# Side-chain substitutions in a minibinder against SepF

The target is the cell division protein SepF, or possibly one domain of it, from an unclassified member of Candidatus Altiarchaeales. The site combines nonpolar residues near its N terminus with a largely acidic surface formed further along the chain.

Target sequence: MGVLDIFSGGKPGREEEIDINEFLEGISHVDEDTAKAWVEVMKLERAEDVDSITSKLEANNIVVIDISPMLKNKEGIKKSVMELKKVCLEIDGDIGRVSSHQIIAVPEGMRVRKS

Starting binder, a helical design of 81 residues: SPVIIFLEEKEKELKELIRLYQEGKITAKEFLKELAEKRREIREVIREVRDKDKELVFLAKELLKQFRKVNQKMYRIALSQ

All structures and binding outcomes here are computed, not measured. Each trial alters the working design, the best binder so far, and is compared with it.

## Trial 1: Ile18Lys, Arg39Glu, Lys65Phe, Tyr75Phe

Binder Ile18 rests on target Ile18, Ile20 and Phe23, Arg39 pairs with target Glu58, Lys65 grazes target Glu108, and Tyr75 hydrogen-bonds to target Glu40. Bearing these four substitutions, the binder is predicted to bind less strongly. No reliable pose emerges. Placing charge on a nonpolar patch may contribute, but the effects cannot be separated.

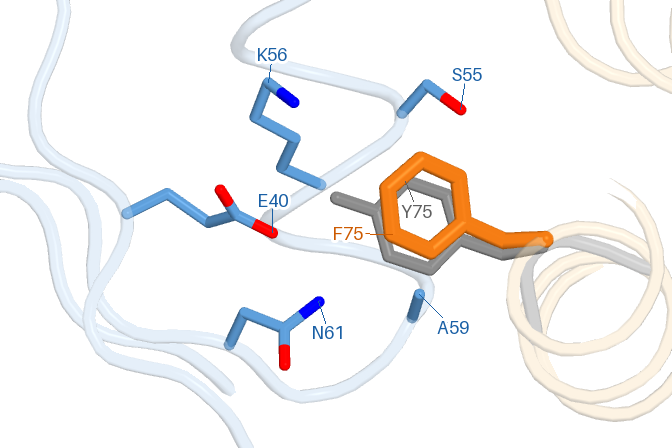
Tyr75Phe overlaid on the earlier pose near target Glu40 and Ala59, with the old side chain gray, the new orange and target residues blue. The close-ups each come from a single predicted structure, whose polar contacts are dashed; the discussion ignores those that don't recur across predictions.

## Trial 2: Glu11Ser, Lys15Glu, Arg50Ser, Val70Leu

Binder Glu11 lies near target Asp5, with which binder Lys15 forms a salt bridge. Arg50 pairs with target Glu90, and Val70 touches target Leu24. With all four replaced, the modelled complex seems just as tightly bound. Both bridges disappear, perhaps offset by Ser11 meeting target Phe7 and Leu70 extending to target Ile20 and Phe23. The starting design is retained.

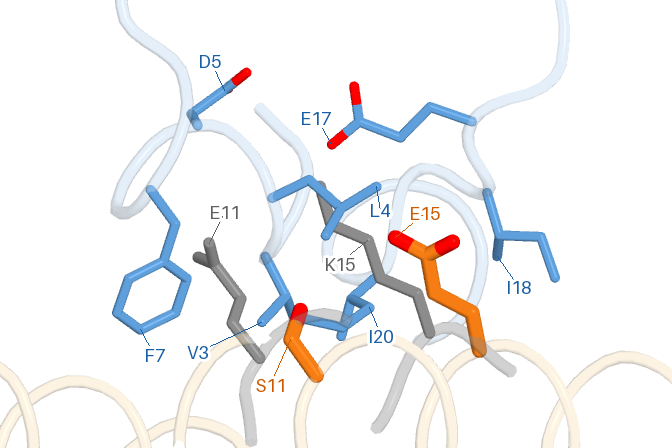
Lys15Glu and Glu11Ser near target Asp5, Phe7 and Ile18.

## Trial 3: Leu14His, Tyr21Phe, Arg47Met, Arg50Tyr

Binder Leu14 and Tyr21 lie against target Ile20 and Phe23, respectively. Both arginines pair with target Glu90, and Arg47 also with target Glu83. With these substitutions, predicted binding weakens. The binder's placement becomes uncertain, and the loss of two positive charges facing glutamates is one plausible cause.

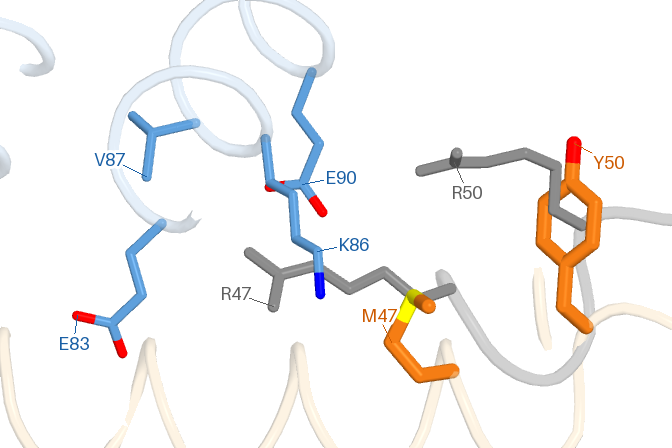
Arg47Met and Arg50Tyr near target Glu83, Lys86 and Glu90.

## Trial 4: Ile18Thr, Tyr75Asn

Smaller polar residues replace binder Ile18, on the patch around target Ile20, and Tyr75, beside target Glu40 and Ala59. Binding drops, according to the model. No dependable pose is available, though threonine probably covers the nonpolar patch less well.

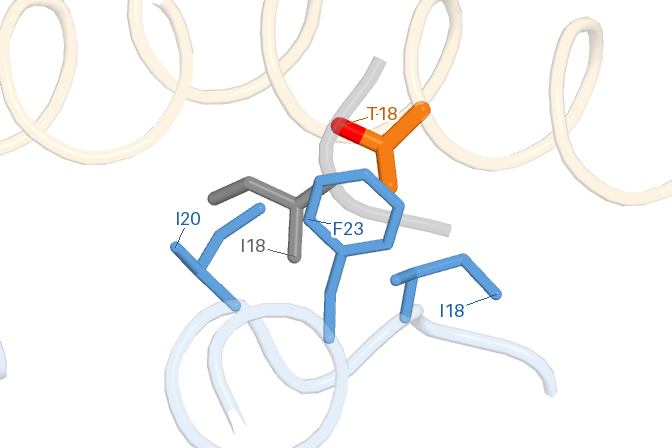
Ile18Thr beside target Ile18, Ile20 and Phe23.

## Trial 5: Leu14Lys, Leu32Phe

Binder Leu14, in the first helix, touches target Ile20, while Leu32, in the second, has no lasting target contact. The pair of substitutions is predicted to be unfavorable. The binding geometry is unresolved; either a charge beside target Ile20 or extra bulk within the binder could be responsible.

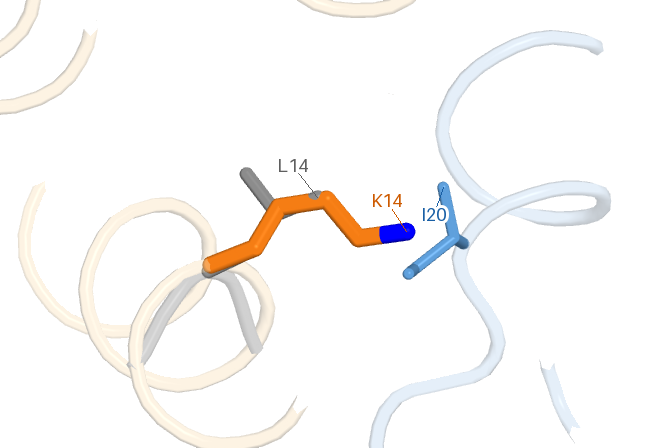
Leu14Lys overlaid on the earlier pose beside target Ile20.

## Trial 6: Ile18Tyr

A single substitution puts tyrosine where binder Ile18 meets target Ile18, Ile20 and Phe23. The result is that predicted binding deteriorates. The model cannot place the variant reliably. A rigid ring with a polar tip may fit poorly among these nonpolar side chains.

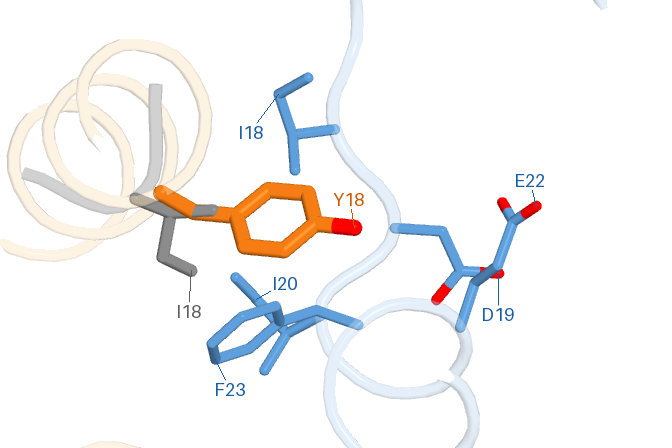
Ile18Tyr near target Ile18, Ile20, Glu22 and Phe23.

## Trial 7: Leu59Lys

Binder Leu59, in the third helix, contacts target Leu4. Bearing Leu59Lys, the binder is expected to bind with about unchanged strength. The lysine only brushes target Val3 and Phe7, and binder Glu8 leaves target Phe7, suggesting that these N-terminal contacts contribute little. Leucine is retained.

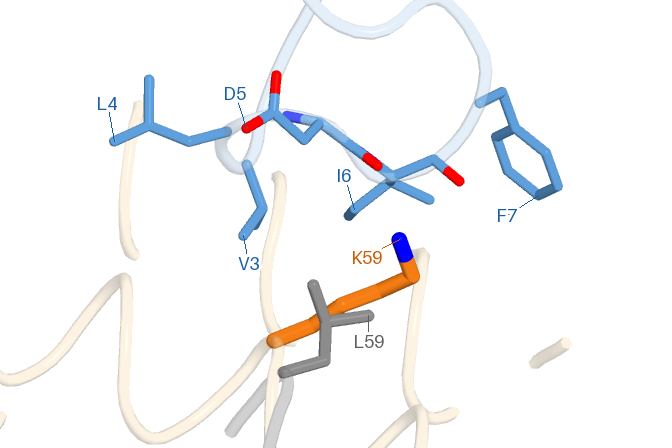
Leu59Lys near target Val3, Leu4 and Phe7.

## Trial 8: Arg47Lys, Val70Ile

Binder Arg47 bridges target Glu83 and Glu90, and Val70 sits against target Leu24. With these two conservative substitutions, the modelled complex seems more loosely bound. No clear pose results. Lysine may span two carboxylates less well than arginine's broad guanidinium group, although Ile70 could also be at fault.

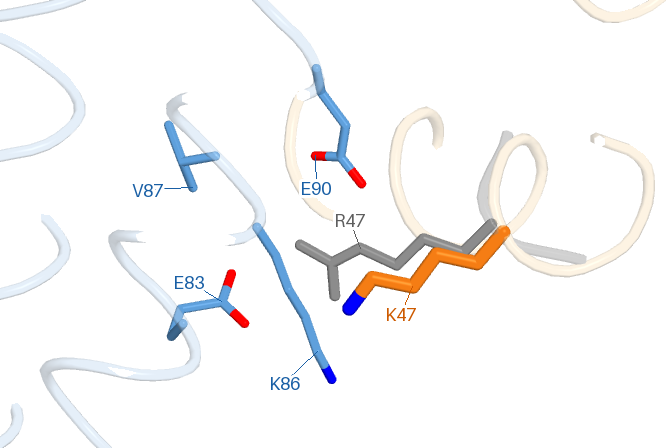
Arg47Lys overlaid on the earlier pose near target Glu83 and Glu90.

## Trial 9: Arg39Ala, Leu79Ala

Binder Arg39 forms a salt bridge with target Glu58, and Leu79 leans on target Trp38. With both shortened to alanine, predicted binding improves, and the variant becomes the working design.

Ala39 scarcely reaches target Glu58, while Ala79 still meets target Trp38. Binder Asn71 gains contact with target Glu58, and binder Gln66 and Lys69 with target Leu4. Less bulk may let the helices settle better, and the lost bridge may be dispensable because binder Arg43 also pairs with that glutamate. Neither alanine can be credited alone.

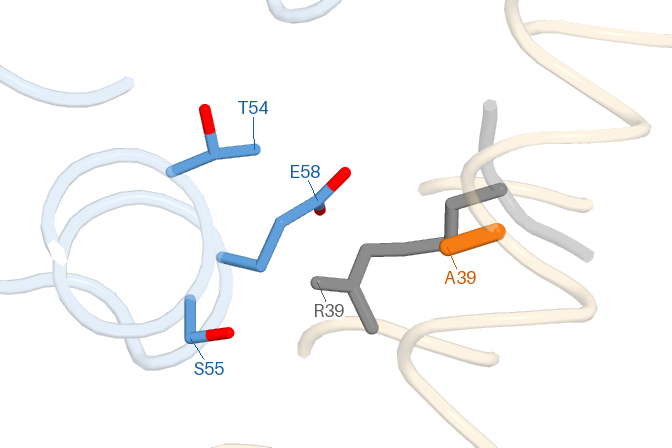
Arg39Ala near target Thr54, Ser55 and Glu58.

## Trial 10: Glu13Gln

This substitution neutralizes binder Glu13, which has no persistent target contact. Binding holds steady in the model. Gln13 likewise stays clear of the target, which probably explains the result, although binder Lys69 loses contact with target Leu4. The substitution is not adopted.

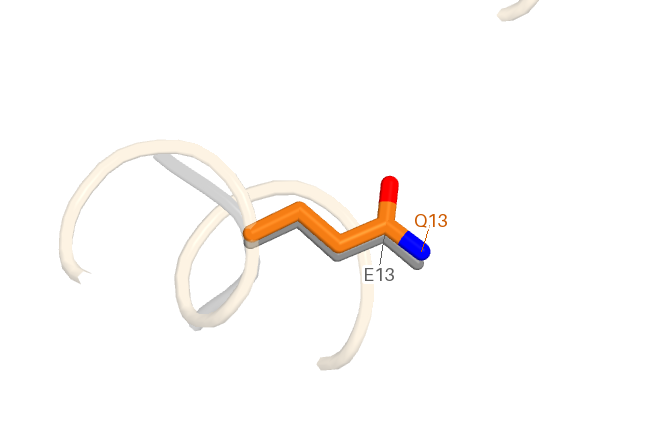
Glu13Gln, with no target residue close enough to draw.

## Trial 11: Arg47Glu, Leu63Ile, Gln66Ile, Met74Ala

Binder Arg47 pairs with target Glu83 and Glu90, Leu63 touches target Phe7, Gln66 hydrogen-bonds to the backbone of target Leu4, and Met74 meets target Phe23. The combination is computed to be unfavorable. Its pose is uncertain, with repulsion between Glu47 and the target glutamates a likely contributor.

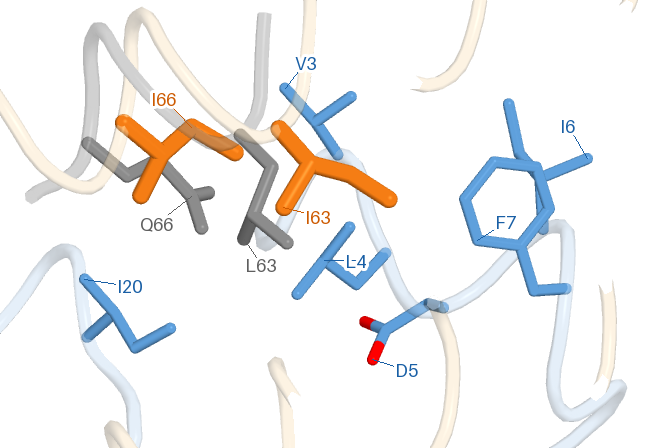
Gln66Ile and Leu63Ile near target Leu4, Ile6 and Phe7.

## Trial 12: Gln72Arg, Tyr75Arg

Binder Gln72 hydrogen-bonds to the backbone of target Lys36, and Tyr75 to target Glu40 and Lys56. With arginine at both positions, predicted binding deteriorates sharply. No trustworthy pose remains. Two long cations may crowd this region and repel the target lysines.

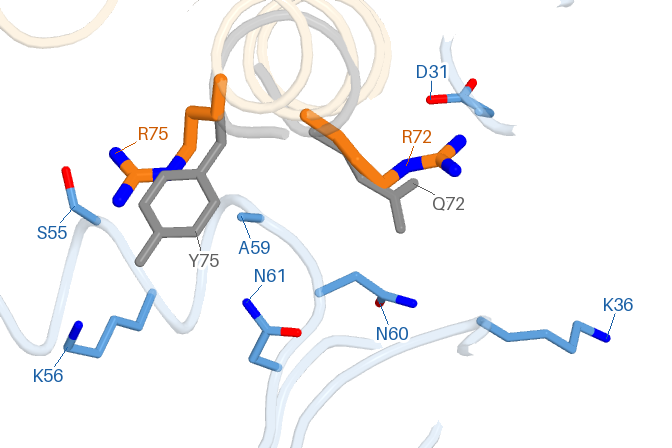
Tyr75Arg and Gln72Arg near target Lys36, Lys56 and Asn60.

## Trial 13: Arg47Tyr, Ala79Val

Binder Arg47 links target Glu83 and Glu90, and Ala79 touches target Trp38. Bearing tyrosine and valine there, the binder is predicted to bind less strongly. Val79 keeps its contact, but Tyr47 merely skims target Lys86. Bridges from binder Lys61 and Lys65 to target Asp92 and Glu108 also vanish, so lost charge pairing is a likely cause.

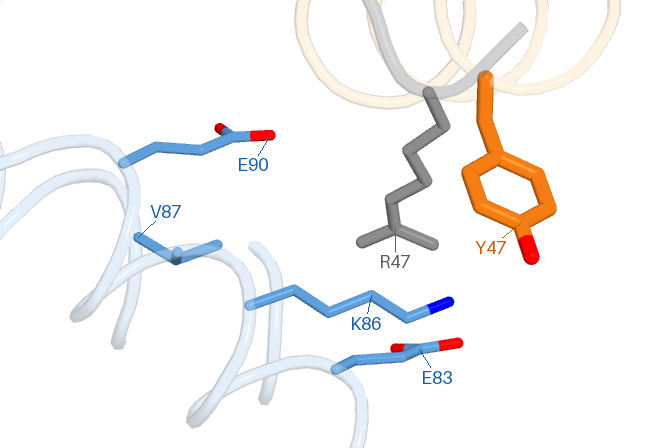
Arg47Tyr near target Glu83, Lys86 and Glu90.

## Trial 14: Arg43Leu, Arg47Trp, Leu64Arg, Lys65Asn

Binder Arg43, Arg47 and Lys65 together pair with target Glu58, Glu83, Glu90 and Glu108, while Leu64 makes only glancing contact. With all four replaced, the modelled complex seems more loosely bound. Leu43 and Trp47 both lie against target Glu90, and Asn65 disengages. New bridges from binder Arg64 to target Glu58 and binder Arg40 to target Glu83 apparently fail to compensate.

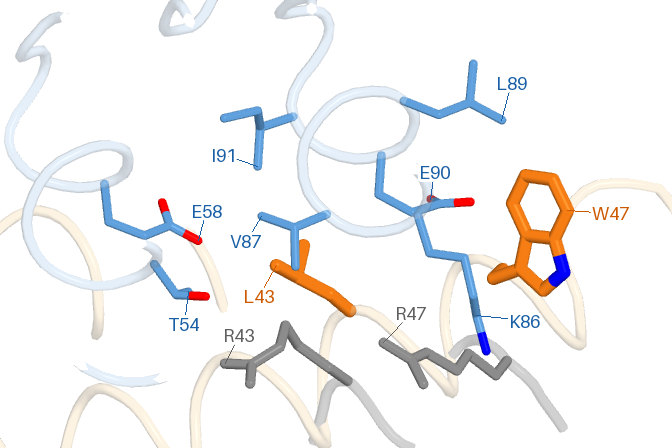
Arg47Trp and Arg43Leu near target Leu89, Glu90 and Ile91.

## Trial 15: Leu14Ala, Tyr75Ala

Binder Leu14 touches target Ile20, and Tyr75 lies on target Trp38, Lys56 and Ala59. With alanine at both, predicted binding holds steady. Ala14 loses contact and Ala75 keeps little, but new hydrogen bonds may compensate, from binder Asn71 to the target Glu58 backbone and binder Gln72 to target Asn60. Neither original side chain appears essential, though the working design keeps both.

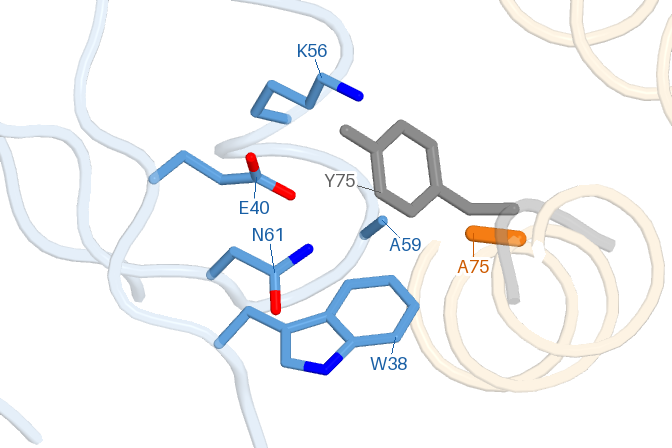
Tyr75Ala near target Trp38, Glu40 and Ala59.

## Trial 16: Ile18Met

Methionine replaces the branched binder Ile18, which contacts target Ile18, Ile20 and Phe23. Binding rises markedly, according to the model, and the substitution joins the working design.

Met18 touches the same residues. Binder Tyr21 gains target Ile27 and Lys61 hydrogen-bonds to the target Leu89 backbone, while Glu11 loses its hydrogen bonds to the target backbone. A flexible nonpolar chain plausibly conforms to this patch better than isoleucine, without the charge of lysine, the short reach of threonine or the bulk of tyrosine.

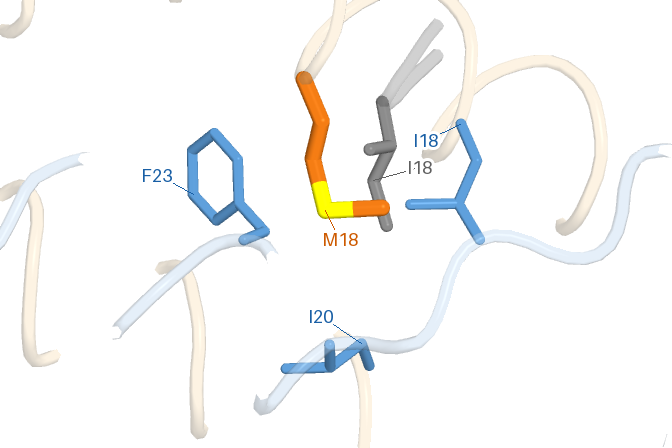
Ile18Met beside target Ile18, Ile20 and Phe23.

## Trial 17: Gln22Trp, Lys65Ser, Gln66Val, Arg68Tyr

Binder Gln22 and Gln66 touch target Phe23 and Ile20, respectively, and Lys65 and Arg68 both pair with target Glu108. The substitutions are predicted to be strongly unfavorable. The variant has no well-defined pose. Removing both positive partners of that glutamate may matter, as may the bulk of Trp22.

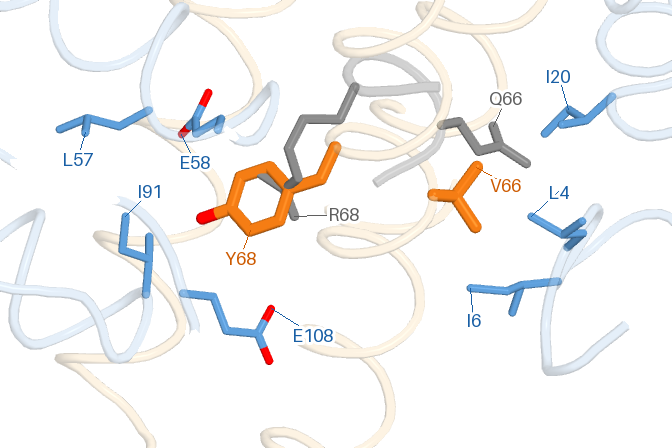
Arg68Tyr and Gln66Val near target Ile20, Glu58 and Glu108.

## Trial 18: Ile4Glu, Leu59Arg

Binder Ile4 has no stable target contact, and Leu59 rests on target Val3 and Phe7. With both made charged, computed binding deteriorates. Neither new residue engages the target, and binder Lys73 loses its bridge to target Glu32. Since lysine is tolerated at position 59, losing leucine does not by itself explain the result.

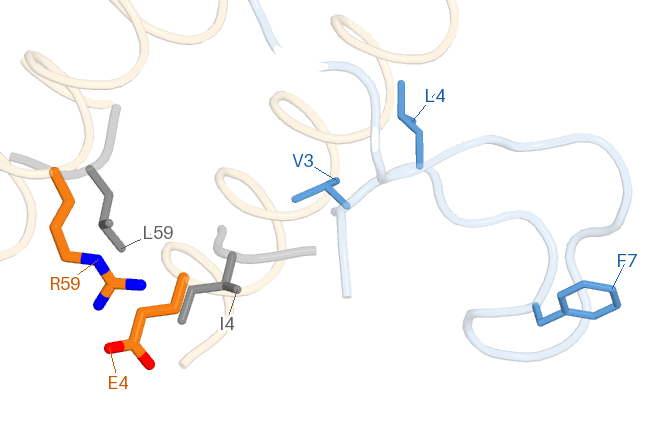
Leu59Arg and Ile4Glu, shown with target Val3, Leu4 and Phe7.

## Trial 19: Arg50Lys, Val57Tyr, Lys65Arg, Gln72Ala

Binder Arg50 grazes target Leu89 and Glu90, Val57 lacks a steady partner, Lys65 pairs with target Glu108, and Gln72 hydrogen-bonds to the target Lys36 backbone. Bearing these substitutions, the binder is predicted to bind more strongly, and all four are kept.

Arg65 bridges both target Asp92 and Glu108. Ala72 gives up the hydrogen bond but still touches target Asn60, while Lys50 and Tyr57 make little or no contact. The wider charge pairing is a plausible reason, although Lys65Arg is not tested alone.

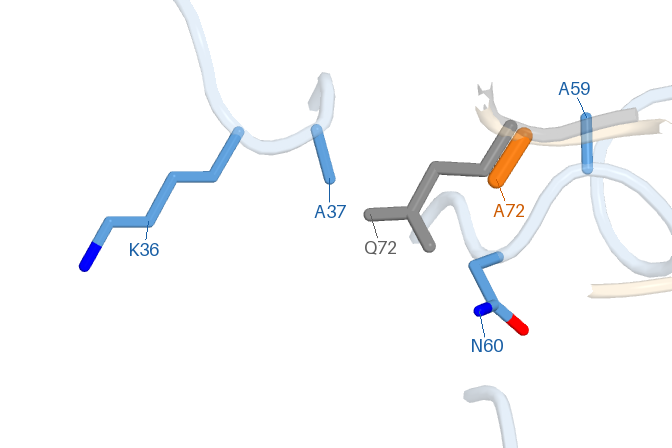
Gln72Ala near target Lys36, Ala59 and Asn60.

## The final design and what the target favors

The best design carries Ile18Met, Arg39Ala, Arg50Lys, Val57Tyr, Lys65Arg, Gln72Ala and Leu79Ala, and is predicted to bind far more strongly than the starting binder.

Final sequence: SPVIIFLEEKEKELKELMRLYQEGKITAKEFLKELAEKAREIREVIREVKDKDKELYFLAKELLRQFRKVNAKMYRIAASQ

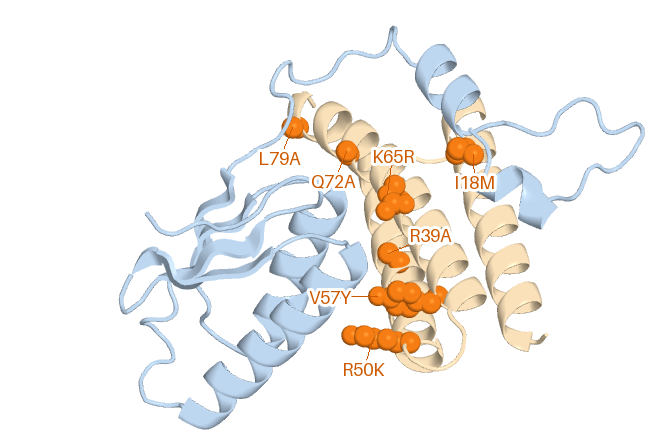
The final complex, with the target pale blue, the binder pale orange and side chains that differ from the start as orange spheres.

The predictions favor nonpolar coverage of target Ile20 and Phe23, most clearly by a flexible methionine at binder position 18, flanked by Tyr21 and Met74. On the acidic surface they favor arginines: binder Arg43 against target Glu58 and Glu90, Arg47 against target Glu83 and Glu90, Arg65 against target Asp92 and Glu108, and Arg68 against target Glu108. Every variant lacking Arg47 fares worse, although each also carries other substitutions. Alanine suffices at binder positions 39, 72 and 79, so not every salt bridge or hydrogen bond needs preserving.

The predictions argue against tyrosine at binder position 18. Less directly, because the evidence comes from combined substitutions, they disfavor polar or charged residues at 14 and 18, paired arginines at 72 and 75, and the removal of positive charge from 43, 47, 65 and 68.